# Reviewing a minibinder against an ASCH domain-containing protein

A tryptophan in a loop near the N terminus marked the binding site on this target, an ASCH domain-containing protein from Actinomycetes. The binder was an 82-residue helical miniprotein. All structures and outcomes here were computed, so each verdict reflects a predicted interface and not a measured affinity.

Target sequence, possibly one domain of the protein: MWEGYEPLVRGGVKLQTIRVDDPFVPGPVVIFFEMSSGEVVEIPAVVTAVVSMRRDELTEEIARKDGFASLAEVQAALSRHYPGLSEQARVEVVSYRLAS

Starting binder: MEALTLEQLKKIKEAFQLIIEEADSPEKAKEFAENNLRPYLGEFVNSILRALDKMDKEDFEFAFTRMRNMVAVAIEEAEAAQ

Predicted complex (target, then binder):
């Protein structure tokens, strides 16, 4: 996860992430940040829901909840982060809360 | 860090908006983040400061806009829960 989001995750603001080829199930997990210093920061969390769908099935509602202004913005971000990702590729919308 | 209160979320949103609107360089974005986010985020603002070392204006404008939007959703949810 991008290091700039660390304070939003710790503050309980960023509670959703879209993942590719990274299967999750509900239950305890650790959120990792790869800091620019080379350090890895770990935040204990609990996955509350995992919704698998194709990239082309993402909705405006999902986009808004993840801070994007539009579905087009989330699709552009996916292409930037995963160059060459198919529109039919499966993605996982992962919801979580901090373990306290 | 404890969960952010509604009042803190509103101030953080204002700070993100200031950066989006007024920072014309990564150096200005860092200055605004130091002055306007550190009071609420403490040491964790340092992750934002480090991230800015790798970003041009287009990059940080997008990133701060997304963060502002996430905080706006959190404010909406906190107000609905009252």
């Amino acid at each position: 996860m991008w290091e700039g989001y660390e304070p939003l995750v710790r503050g309980g603001v960023k509670l959703q992430t879209i993942r590719v080829d990274d299967p999750f199930v509900p239950g305890p997990v650790v959120i990792f940040f790869e800091m620019s210093s080379g350090e890895v920061v770990e935040i204990p969390a609990v996955v509350t829901a995992v919704v698998s769908m194709r990239r082309d099935e993402l909705t405006e509602e999902i986009a808004r909840k993840d801070g994007f202004a539009s579905l087009a913005e989330v699709q552009a971000a996916l292409s930037r982060h995963y160059p060459g990702l198919s529109e039919q590729a499966r993605v996982e919308v992962v919801s979580y809360r901090l373990a306290s | 860090m404890e969960a952010l209160t509604l009042e803190q979320l509103k101030k953080i949103k204002e700070a993100f908006q200031l950066i989006i609107e007024e920072a014309d360089s990564p150096e200005k974005a860092k200055e605004f983040a130091e002055n306007n986010l550190r009071p609420y985020l403490g040491e964790f603002v340092n992750s934002i400061l480090r991230a800015l070392d790798k970003m041009d204006k287009e990059d940080f404008e997008f990133a701060f806009t997304r963060m502002r939007n996430m905080v706006a959703v959190a404010i909406e949810e906190a107000e609905a829960a009252q």

Beside the target's Trp2 lay a helix carrying Glu3, Tyr5, Glu6, Pro7, Leu8 and Arg10. The binder's third helix ran along it, while the fourth reached from Trp2 and Tyr5 to another stretch of the target, Arg64 to Phe68. Each candidate was made by editing the running best, initially the starting binder.

## 1. Candidate A3P

A3P left predicted affinity about the same. In the binder's opening loop, both alanine and proline only grazed target Gly11, so there was probably little to gain or lose. The starting binder remained the running best.

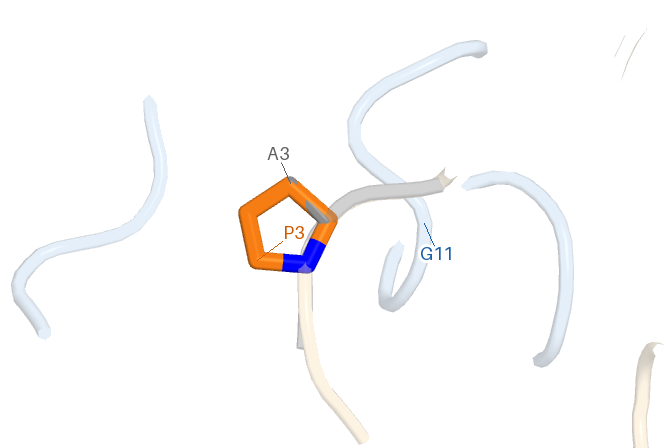
A3P is shown near target Gly11, with the old side chain in gray, the new one in orange and the target in blue. Each close-up shows one of several predicted models, with close polar atoms joined by dashes; a bond that most other predictions lack is treated as absent in the text.

## 2. Candidate A63I

A63I was computed to be neutral and was not kept. Isoleucine in the binder's fourth helix rested against target Trp2, as alanine had, but binder Met67 lost its contact with that ring. Any benefit from the larger side chain may have been offset by its neighbor's loss.

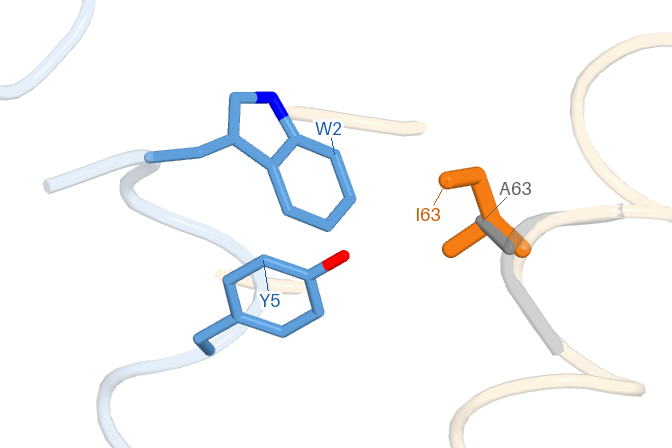
A63I is shown with target Trp2 and Tyr5.

## 3. Candidate M70W

M70W made no clear difference to predicted binding. Met70, in the binder's fourth helix, had touched target Tyr5, Leu8, Lys14 and Asp66. Tryptophan exchanged Leu8 and Lys14 for Leu15 and Gly67, and hydrogen-bonded to the target backbone at Lys65 and Asp66. Among other shifts, binder Arg66 lost its hydrogen bond to target Tyr5. Gains and losses appeared to cancel, and methionine stayed.

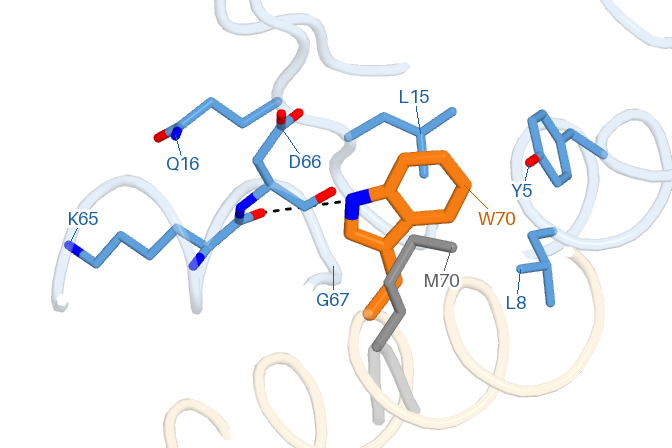
M70W is shown among target Tyr5, Leu8, Leu15, Lys65, Asp66 and Gly67.

## 4. Candidate F44Y/A63P

Predicted affinity rose with F44Y/A63P, which became the running best. Tyr44, in the binder's third helix, lay against target Pro7 and Arg10 just as phenylalanine had, and binder Pro63 retained alanine's contact with target Trp2. The contacts therefore did not explain the gain. Tyrosine added a polar hydroxyl and proline offered a small ring suited to an aromatic face, but neither edit could be credited alone.

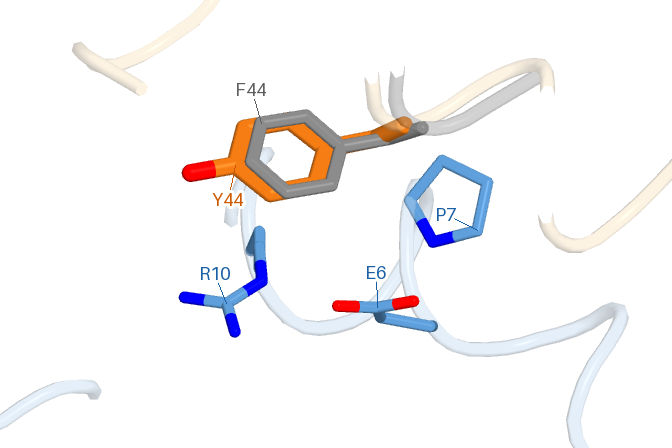
F44Y is shown with target Glu6, Pro7 and Arg10.

## 5. Candidate M1V/I48H

M1V/I48H was predicted to impair binding and was dropped. At the binder's N terminus, valine still reached target Arg10 but lost Pro7. In the third helix, histidine kept isoleucine's contacts with target Gly4 and Pro7 and added a hydrogen bond to the Gly4 backbone. That bond may not have repaid the cost of burying a polar ring, although the shorter residue at position 1 could also have been responsible.

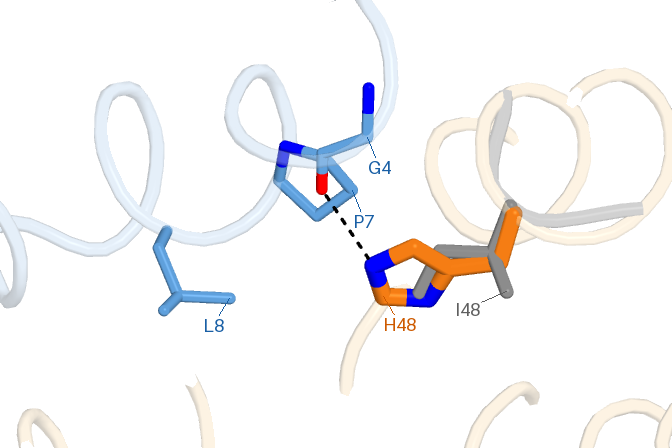
I48H is shown with target Gly4, Pro7 and Leu8.

## 6. Candidate M1W

With M1W, predicted affinity fell. Binder Met1 had lain against target Pro7 and Arg10, whereas tryptophan only brushed Arg10. A slender, flexible chain probably followed this surface more easily than a broad, rigid ring. The running best kept its methionine.

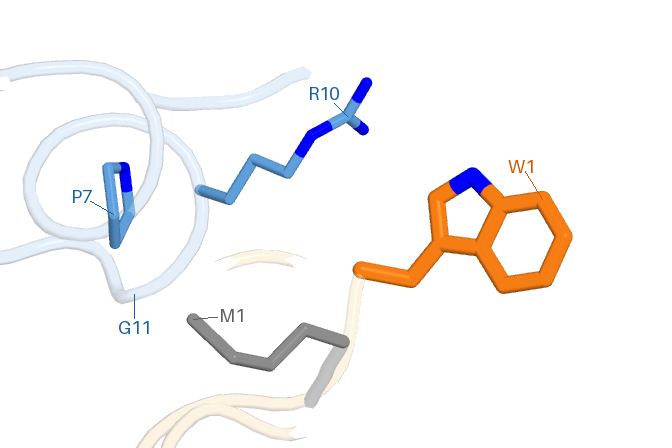
M1W is shown beside target Pro7, Arg10 and Gly11.

## 7. Candidate P63Q/R66H

P63Q/R66H was computed to be unfavorable, and neither of these fourth-helix edits was kept. Glutamine still met target Trp2. Histidine preserved arginine's hydrogen bonds to target Tyr5 and the Asp66 backbone, but gave up the salt bridge to Asp66 along with a close approach to the like-charged Lys14. Binder Phe62 also lost target Phe68 and Glu73, and binder Lys54 lost target Ser36. The cost could have come from either edit or both.

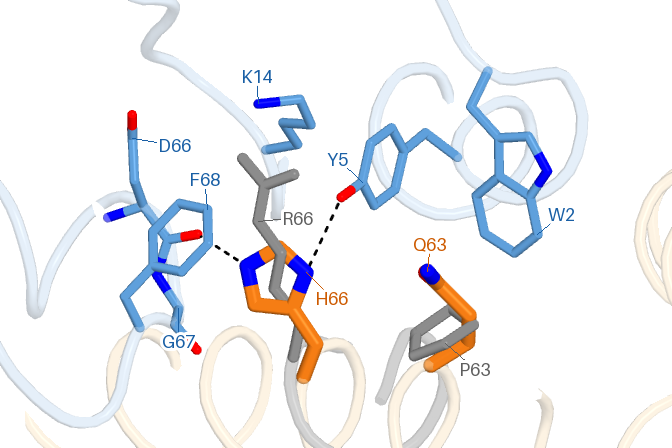
P63Q/R66H is shown with target Trp2, Tyr5, Lys14, Asp66, Gly67 and Phe68.

## 8. Candidate R66E

Predicted affinity fell with R66E, so arginine stayed. Glutamate held a hydrogen bond to target Tyr5 but lost the close fit against Tyr5, Gly67 and Phe68, as well as the salt bridge and backbone hydrogen bond to Asp66. Binder Met55 also parted from target Trp2. An acid might have seemed a match for target Lys14, but the lost contacts and the nearby negative charge of Asp66 probably mattered more.

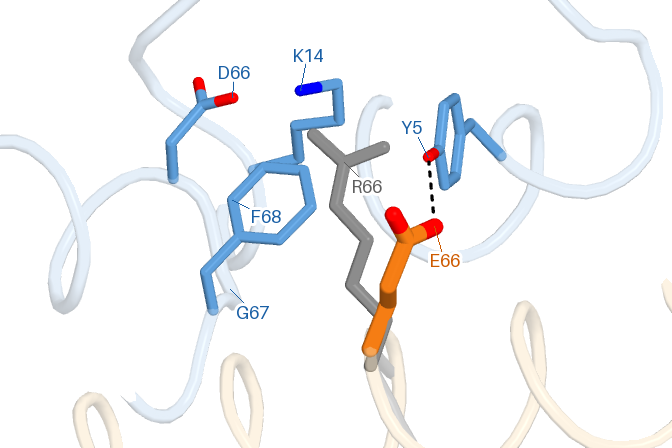
R66E is shown with target Tyr5, Lys14, Asp66, Gly67 and Phe68.

## 9. Candidate L41F

L41F was predicted to improve binding and joined the running best. From the binder's second helix, leucine had reached only target Pro7, while phenylalanine reached Leu8 as well. The ring likely covered this hydrophobic patch more fully, enough to outweigh the loss of contact between binder Met1 and target Pro7.

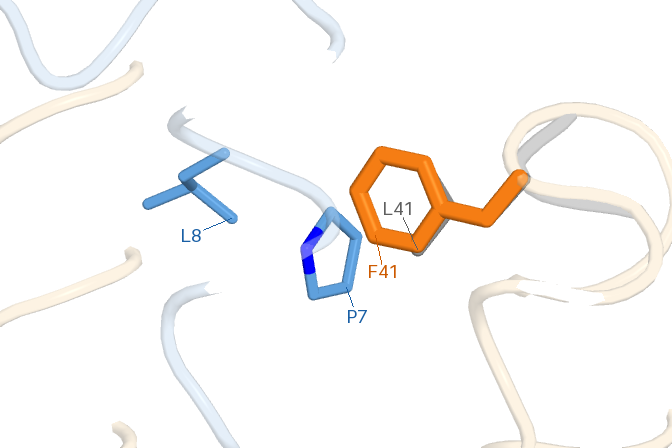
L41F is shown with target Pro7 and Leu8.

## 10. Candidate Y44A

Y44A was computed to be unfavorable and was set aside. Alanine stayed in touch with target Pro7 but could not reach Arg10, and added contact between binder Ser47 and target Glu6 did not compensate. An aromatic face can lie along both proline and arginine side chains, which was plausibly what the tyrosine had contributed.

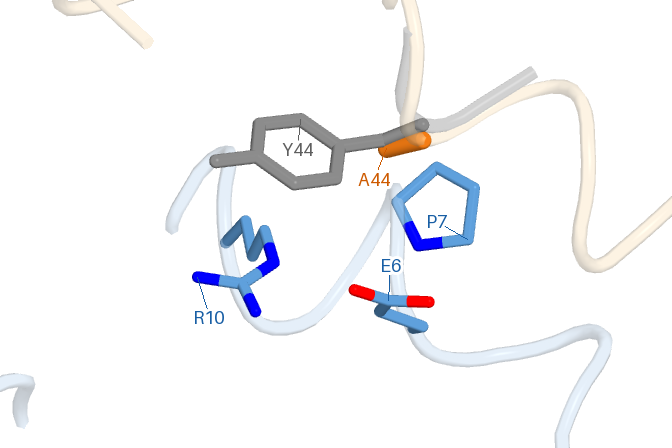
Y44A is shown with target Glu6, Pro7 and Arg10.

## 11. Candidate A51L

A51L lowered predicted affinity and was not carried forward. In the binder's third helix, leucine met the same target residues as alanine, Trp2 and Glu3. Nearby, binder Ile48 lost target Gly4, while binder Ser47 gained target Glu3. These shifts suggested that leucine was too bulky for the space and disturbed how the helix sat.

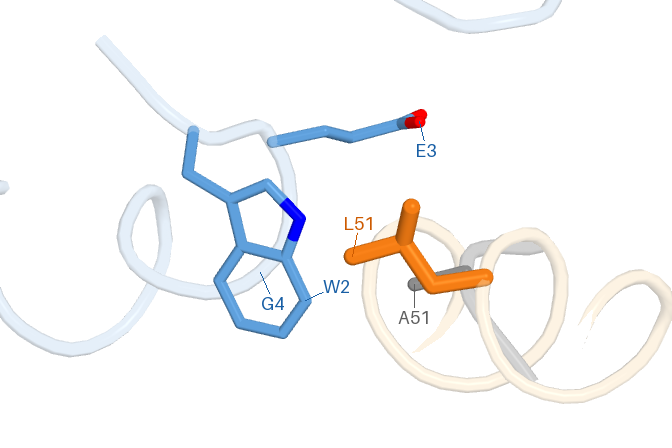
A51L is shown beside target Trp2, Glu3 and Gly4.

## 12. Candidate R66H

R66H alone left predicted affinity essentially unchanged, and the running best retained arginine. Histidine lost the salt bridge to target Asp66 and the contact with Phe68, but avoided the like-charge approach to Lys14. It still fitted against Tyr5 and Gly67 and hydrogen-bonded to Tyr5 and the Asp66 backbone. Elsewhere, binder Met70 changed partners and binder Leu4 regained a backbone hydrogen bond to target Gly11.

The salt bridge thus seemed dispensable when those other interactions survived. This cast suspicion on P63Q in candidate 7, though the running best had since acquired L41F.

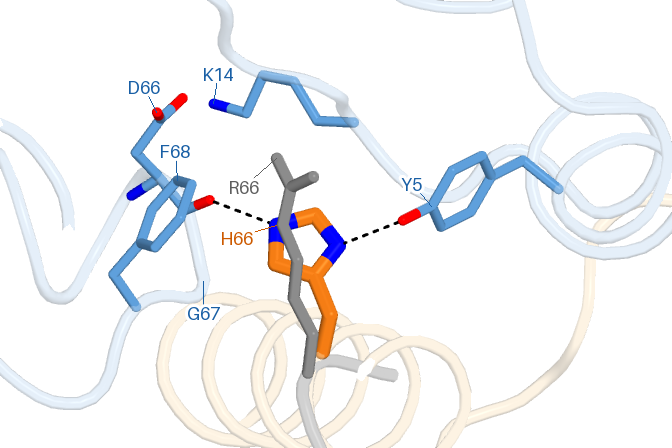
R66H is shown with target Tyr5, Lys14, Asp66, Gly67 and Phe68.

## 13. Candidate S47A/R50K

The pair S47A/R50K was predicted to impair binding and was discarded. In the binder's third helix, Ser47 had hydrogen-bonded to target Glu6, and Arg50 had formed a salt bridge with target Glu3. Alanine had no hydroxyl to offer, and lysine, despite its charge, only skimmed Glu3 and Ser36. Losing these polar links probably caused the decline, but their shares could not be separated.

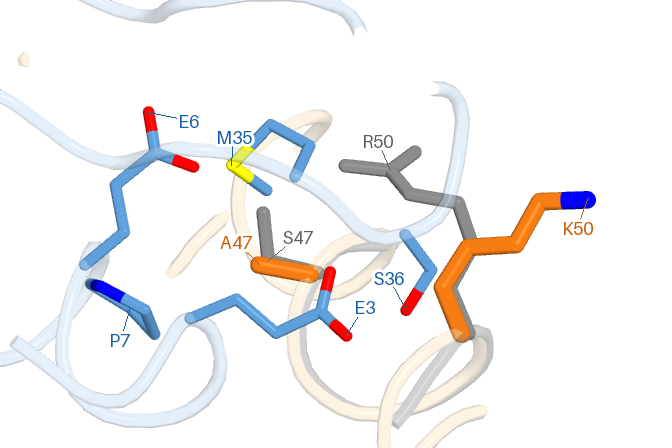
S47A/R50K is shown with target Glu3, Glu6, Pro7, Met35 and Ser36.

## 14. Candidate Y44N

Predicted affinity fell with Y44N, and tyrosine was retained. Like alanine before it, asparagine kept target Pro7 and lost Arg10. A small polar side chain thus failed in the same way as a small nonpolar one, strengthening the inference that this position needed the reach and flat surface of a ring.

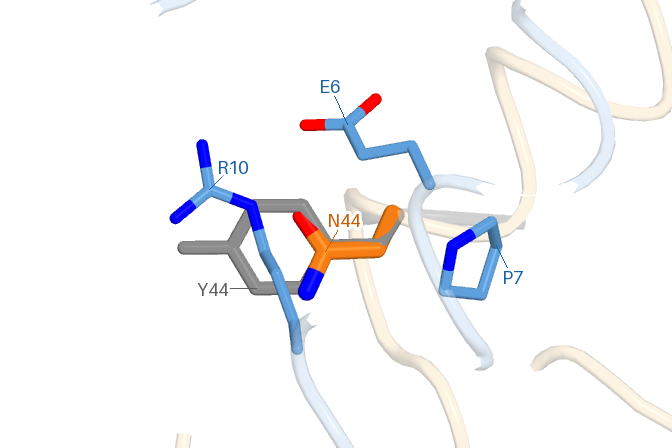
Y44N is shown with target Glu6, Pro7 and Arg10.

## 15. Candidate R50N

R50N was computed to be roughly neutral and was not adopted. Asparagine gave up the salt bridge to target Glu3 and made only glancing contact with Glu3 and Ser36. The bridge apparently added little, as often happens when water competes for the charges. That pointed toward S47A as the costlier edit in candidate 13, although neither it nor R50K was tested alone.

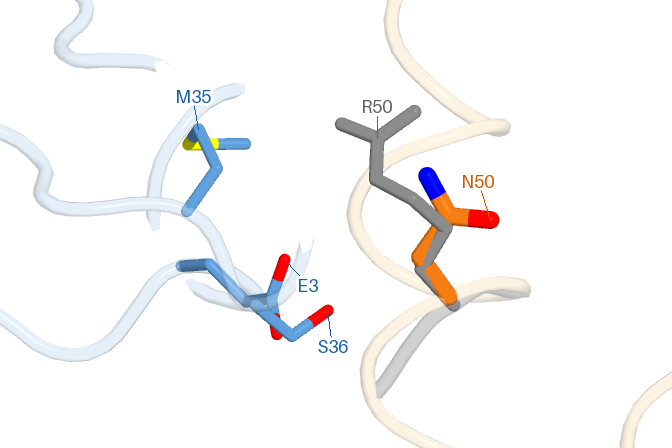
R50N is shown near target Glu3, Met35 and Ser36.

## 16. Candidate D59E/V73Y

D59E/V73Y was computed to be favorable, and both fourth-helix edits entered the running best. Binder position 59 had no lasting contact with the target before or after. At position 73, valine had touched only target Arg64, whereas tyrosine stretched along Glu61, Arg64 and Lys65 and hydrogen-bonded to Glu61. A ring with a polar tip plausibly suited these long, charged side chains. V73Y was the likelier contributor, but its effect was not isolated.

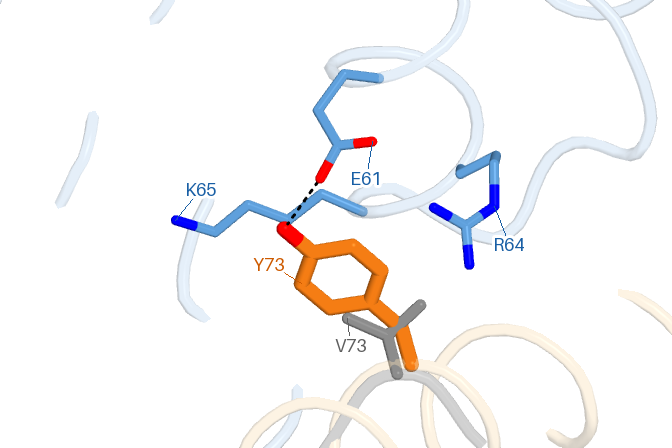
V73Y is shown with target Glu61, Arg64 and Lys65.

## 17. Candidate A74M

Predicted affinity held about level with A74M, so alanine stayed. Methionine, late in the binder's fourth helix, kept the contact with target Val13 and added Gly12. Meanwhile, binder Glu77 came close to target Glu61. Repulsion between those acids may have offset the extra contact, or that contact may simply have been worth little.

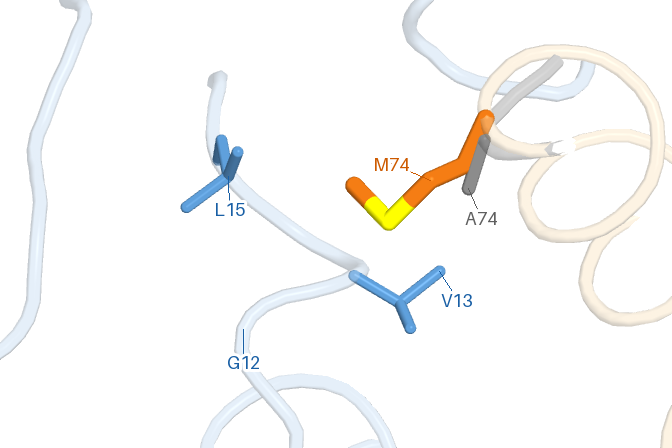
A74M is shown with target Gly12, Val13 and Leu15.

## 18. Candidate A51P

A51P raised predicted affinity and was carried into the running best. Proline touched target Trp2 and Glu3, as alanine and leucine had, so its partners alone did not explain the result. Its compact ring may have fitted against the tryptophan without leucine's bulk, despite proline's usual cost in a helix.

A small repositioning could also have helped. Binder Leu4 recovered its backbone hydrogen bond to target Gly11, binder Tyr44 gained target Glu6, and binder Met70 exchanged target Leu8 for Gly67.

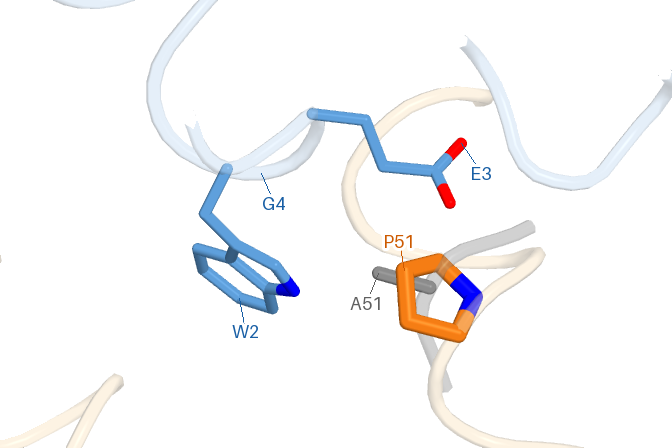
A51P is shown beside target Trp2, Glu3 and Gly4.

## 19. Candidate R66K/M70G

Predicted affinity fell sharply with R66K/M70G, and the pair was rejected. Lysine kept only the contact with target Gly67, losing arginine's hydrogen bonds and salt bridge. Glycine gave up methionine's contacts with target Tyr5, Lys14, Asp66 and Gly67 and merely grazed Val13. Binder Tyr73 also ceased to lie along target Glu61 and Arg64.

New links, including a salt bridge from binder Glu77 to target Lys14, did not make up the loss. Together the edits probably hollowed out the interface around target Tyr5, and glycine may have loosened the helix, but neither edit could be blamed alone.

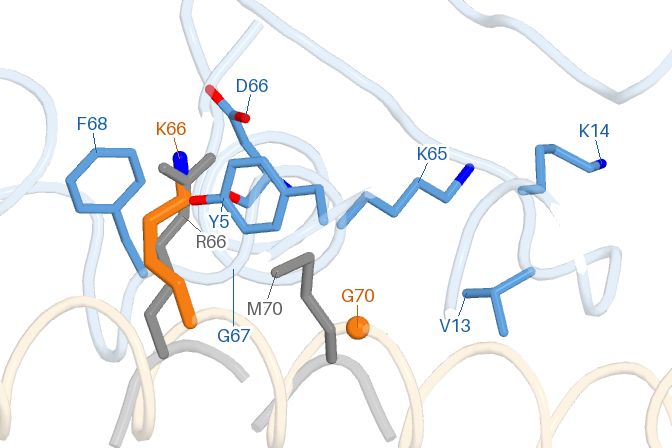
R66K/M70G is shown with target Tyr5, Val13, Lys14, Asp66, Gly67 and Phe68.

## The overall best design

Candidate 18 was the overall best, carrying L41F/F44Y/A51P/D59E/A63P/V73Y. Its predicted binding was far better than that of the starting binder, and its interface was modelled with confidence.

Final binder: MEALTLEQLKKIKEAFQLIIEEADSPEKAKEFAENNLRPYFGEYVNSILRPLDKMDKEEFEFPFTRMRNMVAYAIEEAEAAQ

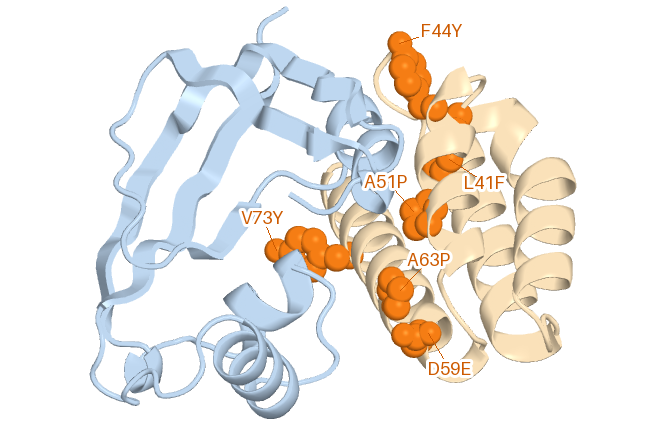
The whole final complex is shown with the target in pale blue, the binder in pale orange and the side chains that differ from the start as orange spheres.

## What the predictions favored

Along the target's Pro7, Leu8 and Arg10, the predictions favored aromatic cover from binder Phe41 and Tyr44, supported by a flexible Met1 and a nonpolar Ile48. Around target Trp2 they favored a compact proline at binder position 51, with Met55, Pro63 and Met67 completing the surroundings. Pro63 and Tyr44 were gained only as a pair.

At target Tyr5 and the Asp66 to Phe68 loop, binder position 66 appeared to need both a close fit and hydrogen bonds, which arginine or histidine supplied. Beside it, position 70 accepted a large hydrophobic residue, either methionine or tryptophan. Hydroxyls at binder positions 47 and 73, facing target Glu6 and Glu61 respectively, also seemed useful, though that evidence came from paired edits. The salt bridges from binder positions 50 and 66 could each be lost without a clear predicted cost.

The single edits to avoid were tryptophan at binder position 1, alanine or asparagine at 44, leucine at 51 and glutamate at 66. Among the pairs, the predictions disfavored M1V/I48H, P63Q/R66H, S47A/R50K and, most strongly, R66K/M70G.